Mutating a minibinder against the flagellar chaperone FliS

The target was the flagellar secretion chaperone FliS from Nitrospinota.

Target sequence: MFPHRLHNEYRHNEVATSSQGKLIIMMYEGALKCTTLALEGIDSKDLVKKGTYINKTHDIINELSCALDIEKGGDVARKLESLYQFILHQLTLANVKSDRKALESIVNVLTTLMGAWKEILDDKVNNQTDNGQKNGATHSHKKITSRC

Starting binder sequence: DEELERAIEEFRRRMREYAERFRERAKERGIPPGYVRLAIAIVFFLAYMELDNYLERREDSDDIREVIDEIADEAEDFLAVFLLDLAAFFGEN

Folding the sequences together gives this model.
Amino acid sequence: MFPHRLHNEYRHNEVATSSQGKLIIMMYEGALKCTTLALEGIDSKDLVKKGTYINKTHDIINELSCALDIEKGGDVARKLESLYQFILHQLTLANVKSDRKALESIVNVLTTLMGAWKEILDDKVNNQTDNGQKNGATHSHKKITSRC
Amino acid sequence: DEELERAIEEFRRRMREYAERFRERAKERGIPPGYVRLAIAIVFFLAYMELDNYLERREDSDDIREVIDEIADEAEDFLAVFLLDLAAFFGEN
């Protein structure tokens, strides 16, 4: 149920609803939390904790990757897919070698991408509430209802 | 050693230049800033990852500047493609 529903919404690339955008953000937040817990596993030499949370991170990234609509998303979706594949590779290295730097690079990538997604979501919300055309000196909100 | 540092600093300068130029062109085309930020992040991480991989595996006989310049050229090409894709999606309809 989860993969099918998320996959369907993500593949349309029409983030018209705040609920779809919020799900993507929650997946990024979940991946970051799991990556941090895996780092803690490395630091405390708790191999079970490390492996558990690396696997959970891997599952979340794989779900994000599978949900991309490559045919409709063009080169942006294709390059984002490549970046997810890099993250999956780094997770394997981190697990096999207890490589702290690999996990740290994943935290950096996910944090940066999440910031961009949050800005995209904020822009969609503003367009729905602001009807999108606040040009000119009277900036804000000459019309509130169009396009919504 | 110093040659390597100089090549890496030039790479960083070129990447910043490409990002600034991309932002300007995207703004002219009406592309929302969140997608501009996403595109830059994707290309930058891929380019820096390729640079890191090269630096870890390079041999002393390599022409370091030429390889690093090719990585930067590839990043510029990807940003150019991204601009066209995003402009087609947002700029005209």

All structures and binding outcomes described here were predicted from models of the target and binder together, and none was measured.

The first variant made the binder mutations F45I/F78Y/F82S. Phe45, on helix 2, had rested against target Leu83, Asn108, Val109 and Thr112. On helix 3, Phe78 had touched target Lys79, and Phe82 target Asp75, Val76 and Lys79. Predicted recognition of the target was poorer than in the parent, meaning the best design so far, here the starting binder. The variant could not be placed reliably, so no single mutation could be blamed.

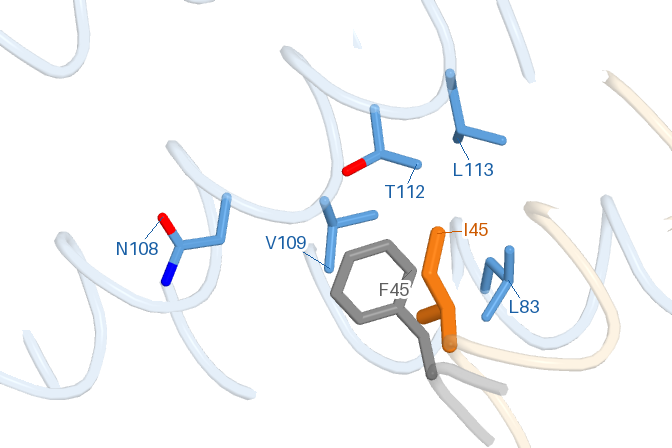
F45I beside target Leu83, Asn108, Val109 and Thr112, with the old side chain gray, the new one orange and target residues blue. Only one of the repeated predictions is pictured each time, with dashes for its possible hydrogen bonds; the discussion ignores those that don't recur across predictions.

F78D/D85E/F89Y altered helix 3. Phe78 had lain against target Lys79, Asp85 had hydrogen-bonded to the backbone of target Asp75 despite their like charges, and Phe89 had lacked a consistent partner. Predicted binding improved greatly, and this variant became the parent. Tyr89 reached target Gly73 and Val76, Asp78 only grazed Lys79, and Glu85 remained near Asp75. The new tyrosine contacts may have helped, as may an acid near the lysine, but the mutations were not tested separately.

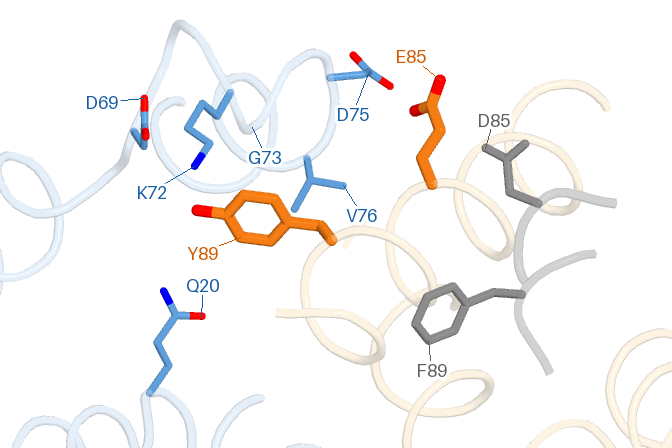
F89Y and D85E near target Gly73, Asp75 and Val76, with the old binder superimposed on the new pose.

F45T put a small, branched residue in place of the ring that met target Leu83, Asn108, Val109 and Thr112. The mutation was likely detrimental to binding and was dropped. The binder moved, and Thr45 kept only Leu83 and Val109. Threonine apparently gave up contact area without adding an interaction in return.

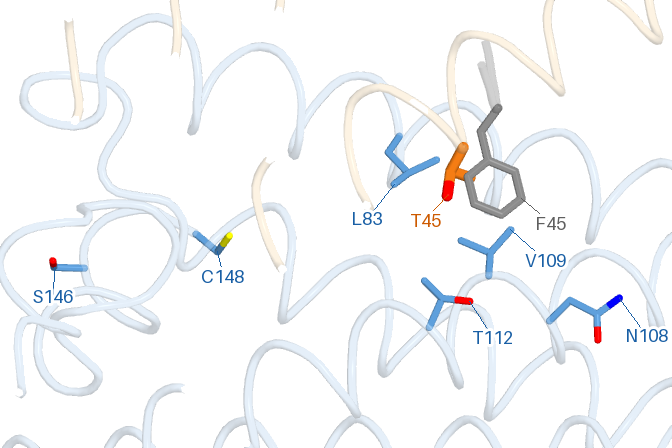
F45T with target Leu83, Asn108, Val109 and Thr112.

F45R/D78Q/F90M replaced the same ring, along with Asp78, at the edge of target Lys79, and Phe90, which had touched target Gln20 and Trp117. Predicted affinity fell far below the parent's. No dependable arrangement emerged. Placing a charged arginine against target Leu83 and Val109 could have been costly, although the other mutations could also have contributed.

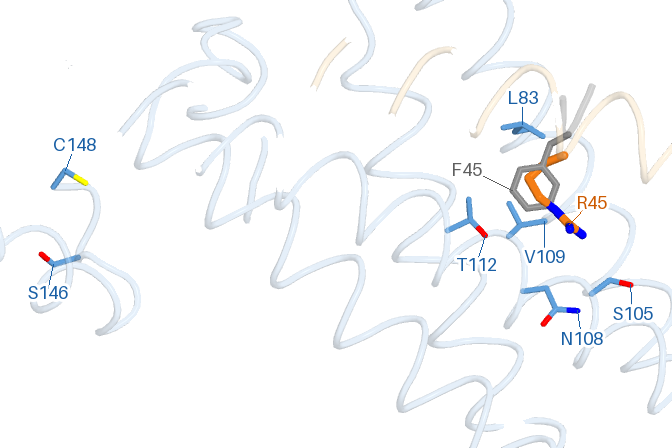
F45R near target Leu83, Asn108, Val109 and Thr112.

I42L moved a side-chain branch on helix 2, where Ile42 had contacted target Lys79, Leu80 and Leu83. In the model this binder performed about like the parent, which was kept. Leu42 retained Lys79 and Leu80 and exchanged Leu83 for Val76, suggesting that either aliphatic shape suited this largely hydrophobic patch.

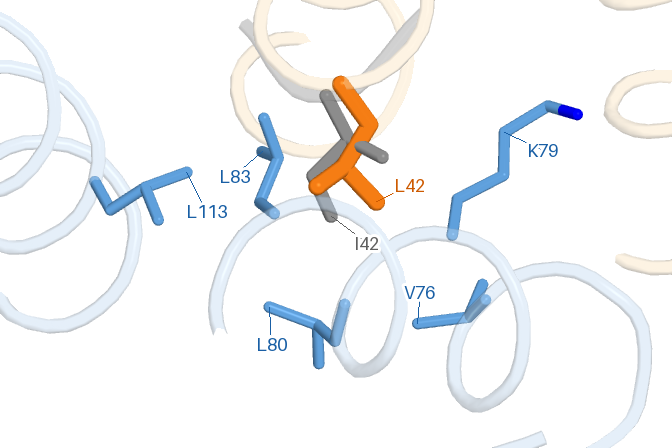
I42L among target Val76, Lys79, Leu80 and Leu83.

P33Q/F45L/L46F changed helix 2. Pro33 had touched target Glu119, Phe45 the patch around target Val109, and Leu46 target Lys79, Ser82 and Leu83. The complex was likely much looser than with the parent. Its geometry was too uncertain to interpret, so crowding by the larger Phe46 was only one possible cause.

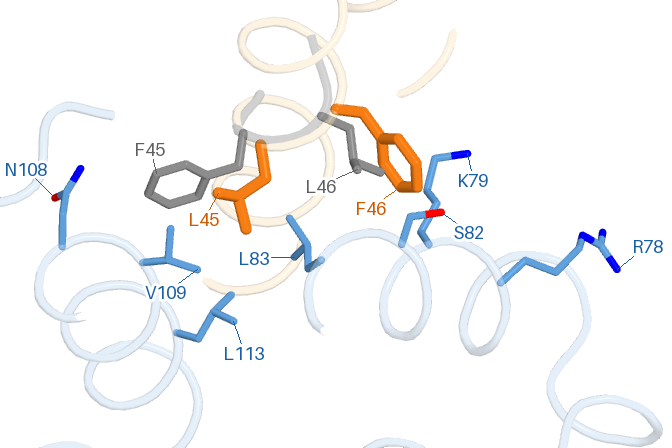
F45L and L46F near target Lys79, Ser82, Leu83 and Val109, with the variant overlaid on the earlier design's pose.

F45E/L86H replaced Phe45, with its contacts to target Leu83, Asn108, Val109 and Thr112, and helix 3's Leu86, which had rested on target Val76. Predicted recognition was far poorer than in the parent. Glu45 kept only Leu83 and Val109, and His86 found no lasting partner. As the binder repositioned, its Leu46 gained target Phe86 and its Glu85 gained target Asp75, but its Phe82 lost target Lys79. A carboxylate against nonpolar side chains and the missing Val76 contact were both plausible costs.

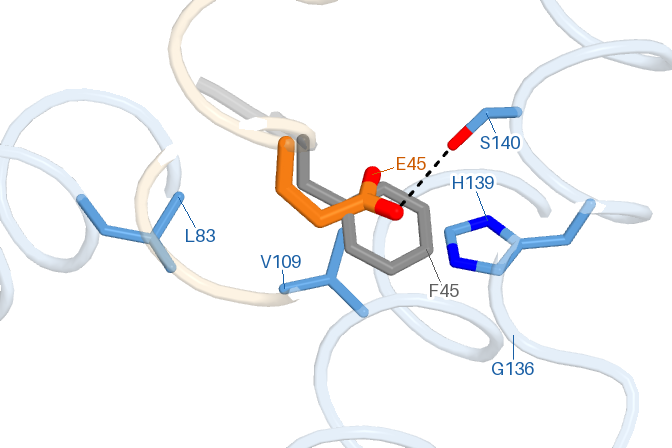
F45E near target Leu83 and Val109, with the old binder superimposed on the new pose.

V43I lengthened a helix 2 residue that had touched target Lys79. Predicted binding held roughly steady, and the parent stayed. Ile43 still met Lys79, while binder Ile42 lost that contact as the binder adjusted. The added carbon seemed to bring no net benefit.

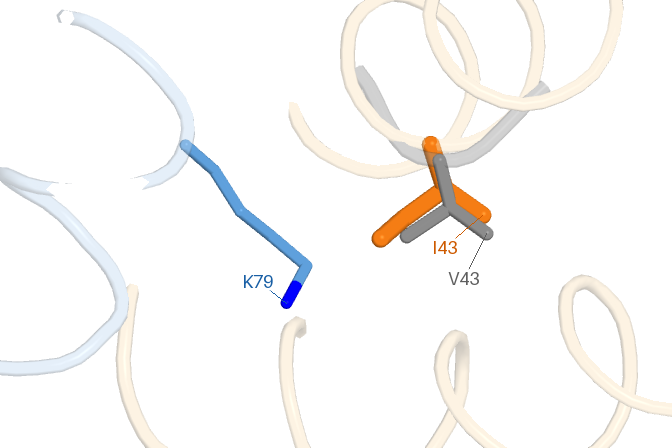
V43I next to target Lys79.

F82H exchanged the helix 3 ring lying against target Asp75, Val76 and Lys79. It was likely harmful to binding relative to the parent and was discarded. The binder settled differently, with His82 keeping Asp75 and Val76 but losing Lys79. The smaller, more polar ring probably covered the lysine's hydrocarbon stem less well.

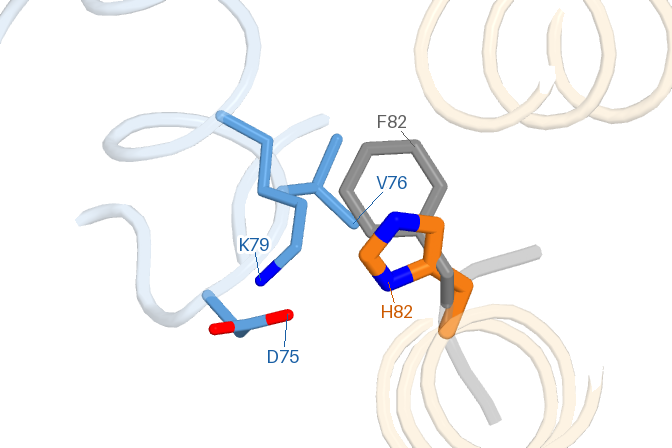
F82H with target Asp75, Val76 and Lys79.

I42Y introduced an aromatic ring where Ile42 had met target Lys79, Leu80 and Leu83. Computed affinity was greatly diminished versus the parent. Tyr42 lost Leu80 and the binder was displaced, separating its Leu38 from target Trp117 and its Leu46 from target Lys79 and Ser82. New contacts from binder Ala41 to target Thr112, and from binder Glu85 to target Asp75 and Lys79, the latter a salt bridge, did not compensate. Since leucine had been tolerated, tyrosine was probably too bulky.

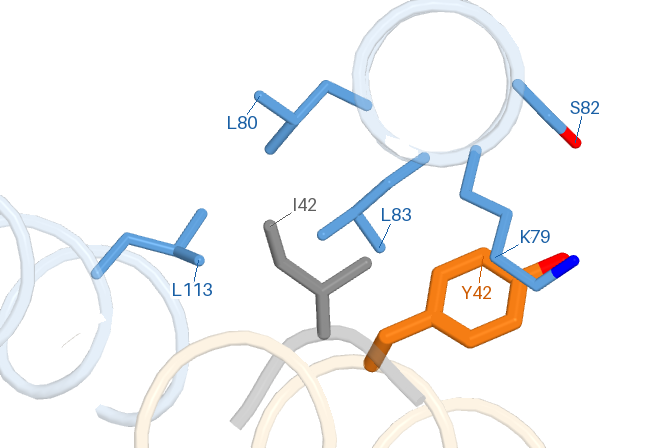
I42Y among target Lys79, Leu80, Ser82 and Leu83.

P32Y/A41M/F82W enlarged each residue it changed. Pro32, in a loop, had brushed target Asp123, Ala41 had only just reached target Thr112 and Leu113, and Phe82 had covered target Asp75, Val76 and Lys79. This binder was predicted to underperform the parent by a wide margin. The model gave no trustworthy placement. Excess bulk was a possible cause, but it could not be traced to one position.

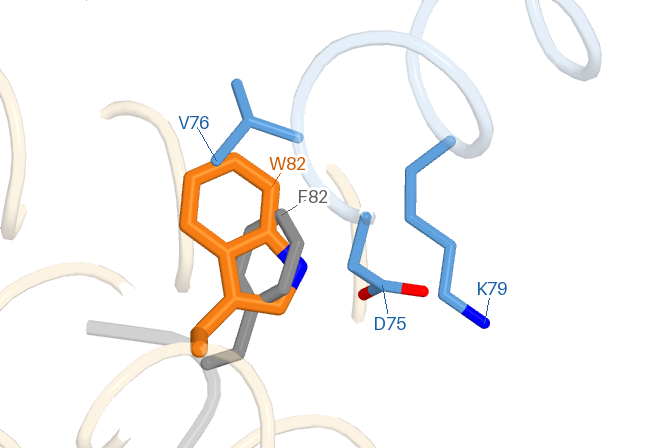
F82W beside target Asp75, Val76 and Lys79.

Y35W/E50K changed helix 2 at Tyr35, which had touched target Ile120, and Glu50, which had made no persistent contact. The complex was likely tighter than with the parent, and both mutations were carried forward. Trp35 met target Trp117 as well as Ile120, Lys50 skimmed target Phe86, and the repositioned binder brought its Glu85 against target Asp75. The broader indole may have covered the hydrophobic surface better, though the charge reversal could also have mattered.

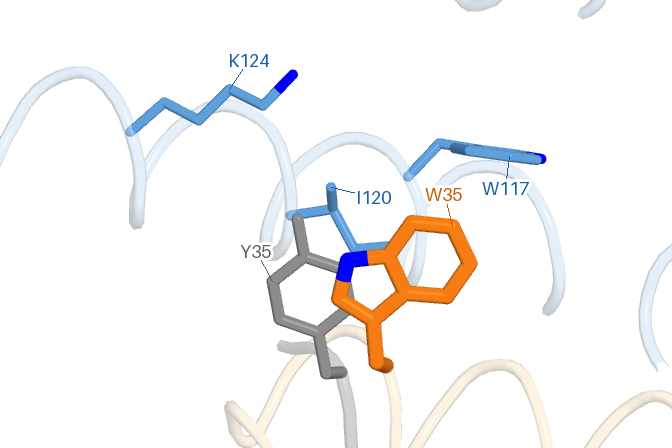
Y35W near target Trp117, Ile120 and Lys124.

F45N placed a small amide where Phe45 still contacted target Leu83, Asn108, Val109 and Thr112. Predicted recognition improved over the parent, and this variant took its place. Asn45 kept Leu83 and Val109 and hydrogen-bonded to Thr112. The binder also moved, so that its Met49 left target Leu83 and its Asp78 no longer sat near the like charge of target Asp75. Neither Thr45 nor Glu45 had made that hydrogen bond, so a well-placed polar partner probably mattered more than polarity itself, although those mutations were tested on an earlier parent.

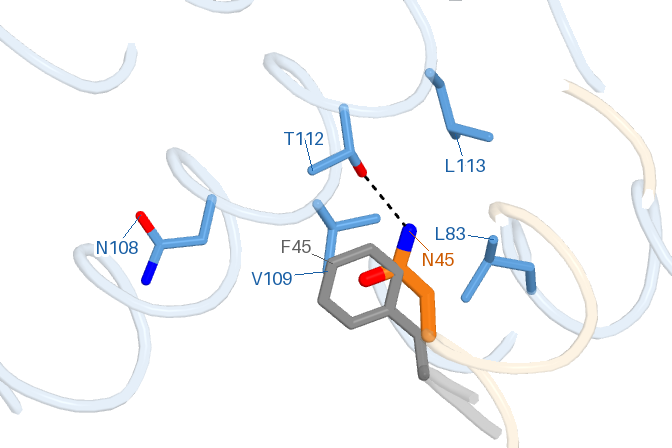
F45N with target Leu83, Asn108, Val109 and Thr112.

In R37S/M49Y/L79F, Arg37 had lain along target Gly115 and Ala116 and formed a salt bridge with target Glu119. Met49 had touched target Phe86, and binder Leu79 had no regular partner. Predicted binding was about unchanged, so the parent remained. In an altered pose, Ser37 kept Ala116 and hydrogen-bonded to Glu119, Tyr49 added target Gln90, and Phe79 stayed unengaged. Gains and losses may have cancelled, so this did not prove the salt bridge dispensable.

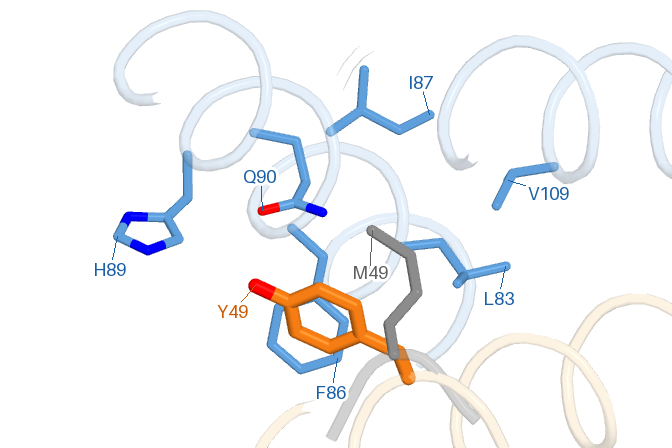
M49Y near target Leu83, Phe86 and Gln90.

P33H/E74M/D78E replaced Pro33, now lightly touching target Glu119 and Asp123, and the helix 3 acids Glu74 and Asp78, both now salt-bridged to target Lys79. The combination was likely detrimental to binding and was set aside. His33 hydrogen-bonded to Glu119, but Met74 lost touch with the target, and Glu78 met Lys79 without a salt bridge. The binder's movement also took its Leu86 off target Val76. Losing the charge pairing around Lys79 probably outweighed the new hydrogen bond.

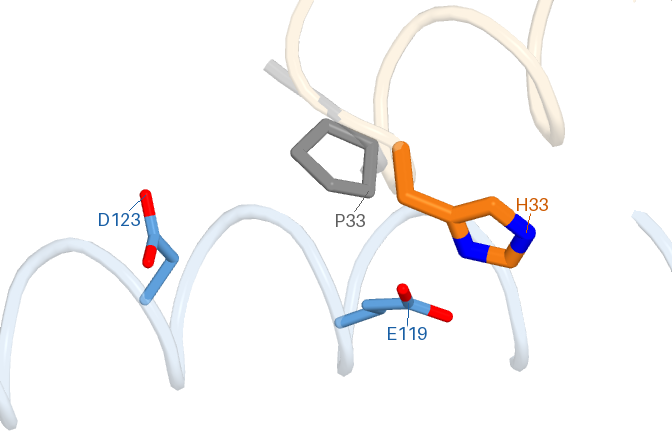
P33H beside target Glu119 and Asp123.

K50V/E85L replaced charged residues with hydrophobic ones. Lys50 had by now settled against target Phe86, while Glu85 touched target Gly74 and Asp75 and hydrogen-bonded to the backbone of Asp75 and Val76. Predicted affinity dropped far below the parent's. With the binder reoriented, Val50 scarcely reached Phe86 and Leu85 kept only Asp75. A leucine side chain cannot accept backbone hydrogen bonds, which was a likely cost, though the shorter valine may have shared the blame.

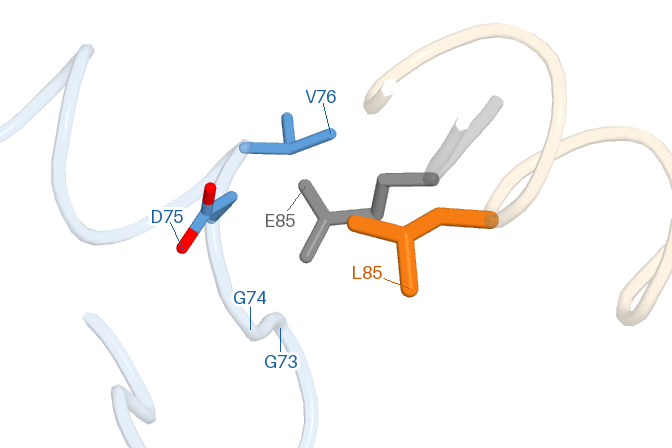
E85L near target Gly73, Gly74, Asp75 and Val76.

A41P changed a residue within helix 2 that had made only glancing contact with target Thr112 and Leu113. In the model this binder fell far short of the parent. Pro41 pressed against Thr112, but the binder moved, losing the Asn45 hydrogen bond to target Thr112, the Glu74 salt bridge to target Lys79 and the Leu86 contact with target Val76. Binder Asp78 again approached target Asp75. Proline lacks the backbone NH that a helix needs, so it probably distorted this one.

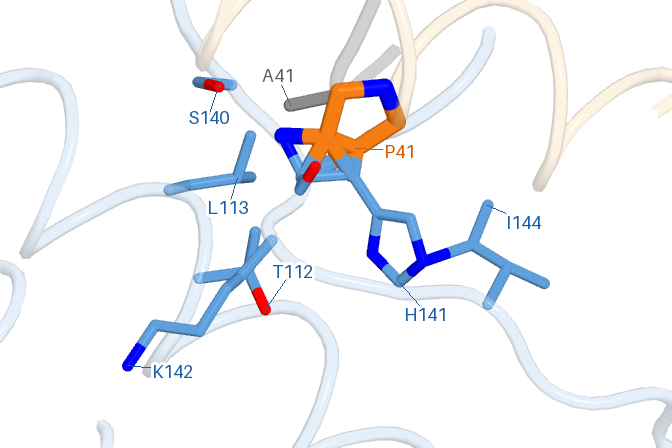
A41P next to target Thr112 and Leu113.

The best design overall was the F45N variant, carrying Y35W/F45N/E50K/F78D/D85E/F89Y. It had a confidently modelled interface and was predicted to bind far better than the starting binder.

Final binder sequence: DEELERAIEEFRRRMREYAERFRERAKERGIPPGWVRLAIAIVFNLAYMKLDNYLERREDSDDIREVIDEIADEAEDDLAVFLLELAAYFGEN

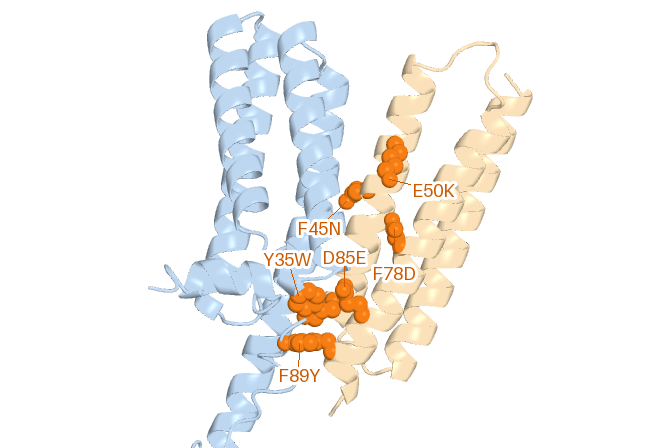
The whole final complex, with the target pale blue, the binder pale orange and side chains that differ from the start as orange spheres.

Along binder helix 2, the predictions favored hydrophobic coverage: Trp35 on target Ile120, Leu38 on target Ala116, Trp117 and Ile120, isoleucine or leucine at 42 on target Lys79 and Leu80, and Leu46 on target Lys79, Ser82 and Leu83. Met49 and Lys50 reached target Phe86, and Arg37 paired with target Glu119. At position 45 they favored asparagine, which could hydrogen-bond to target Thr112 while still touching Leu83 and Val109.

Along helix 3, they favored the acids Glu74 and Asp78 beside target Lys79, Phe82 and Leu86 against target Val76, and Glu85 bonded to the backbone of target Asp75 and Val76, though much of this evidence came from combined mutations. They disfavored proline at 41, tyrosine at 42, threonine at 45 and histidine at 82 and, less certainly, a charge at 45 or a hydrophobic residue in place of Glu74 or Glu85.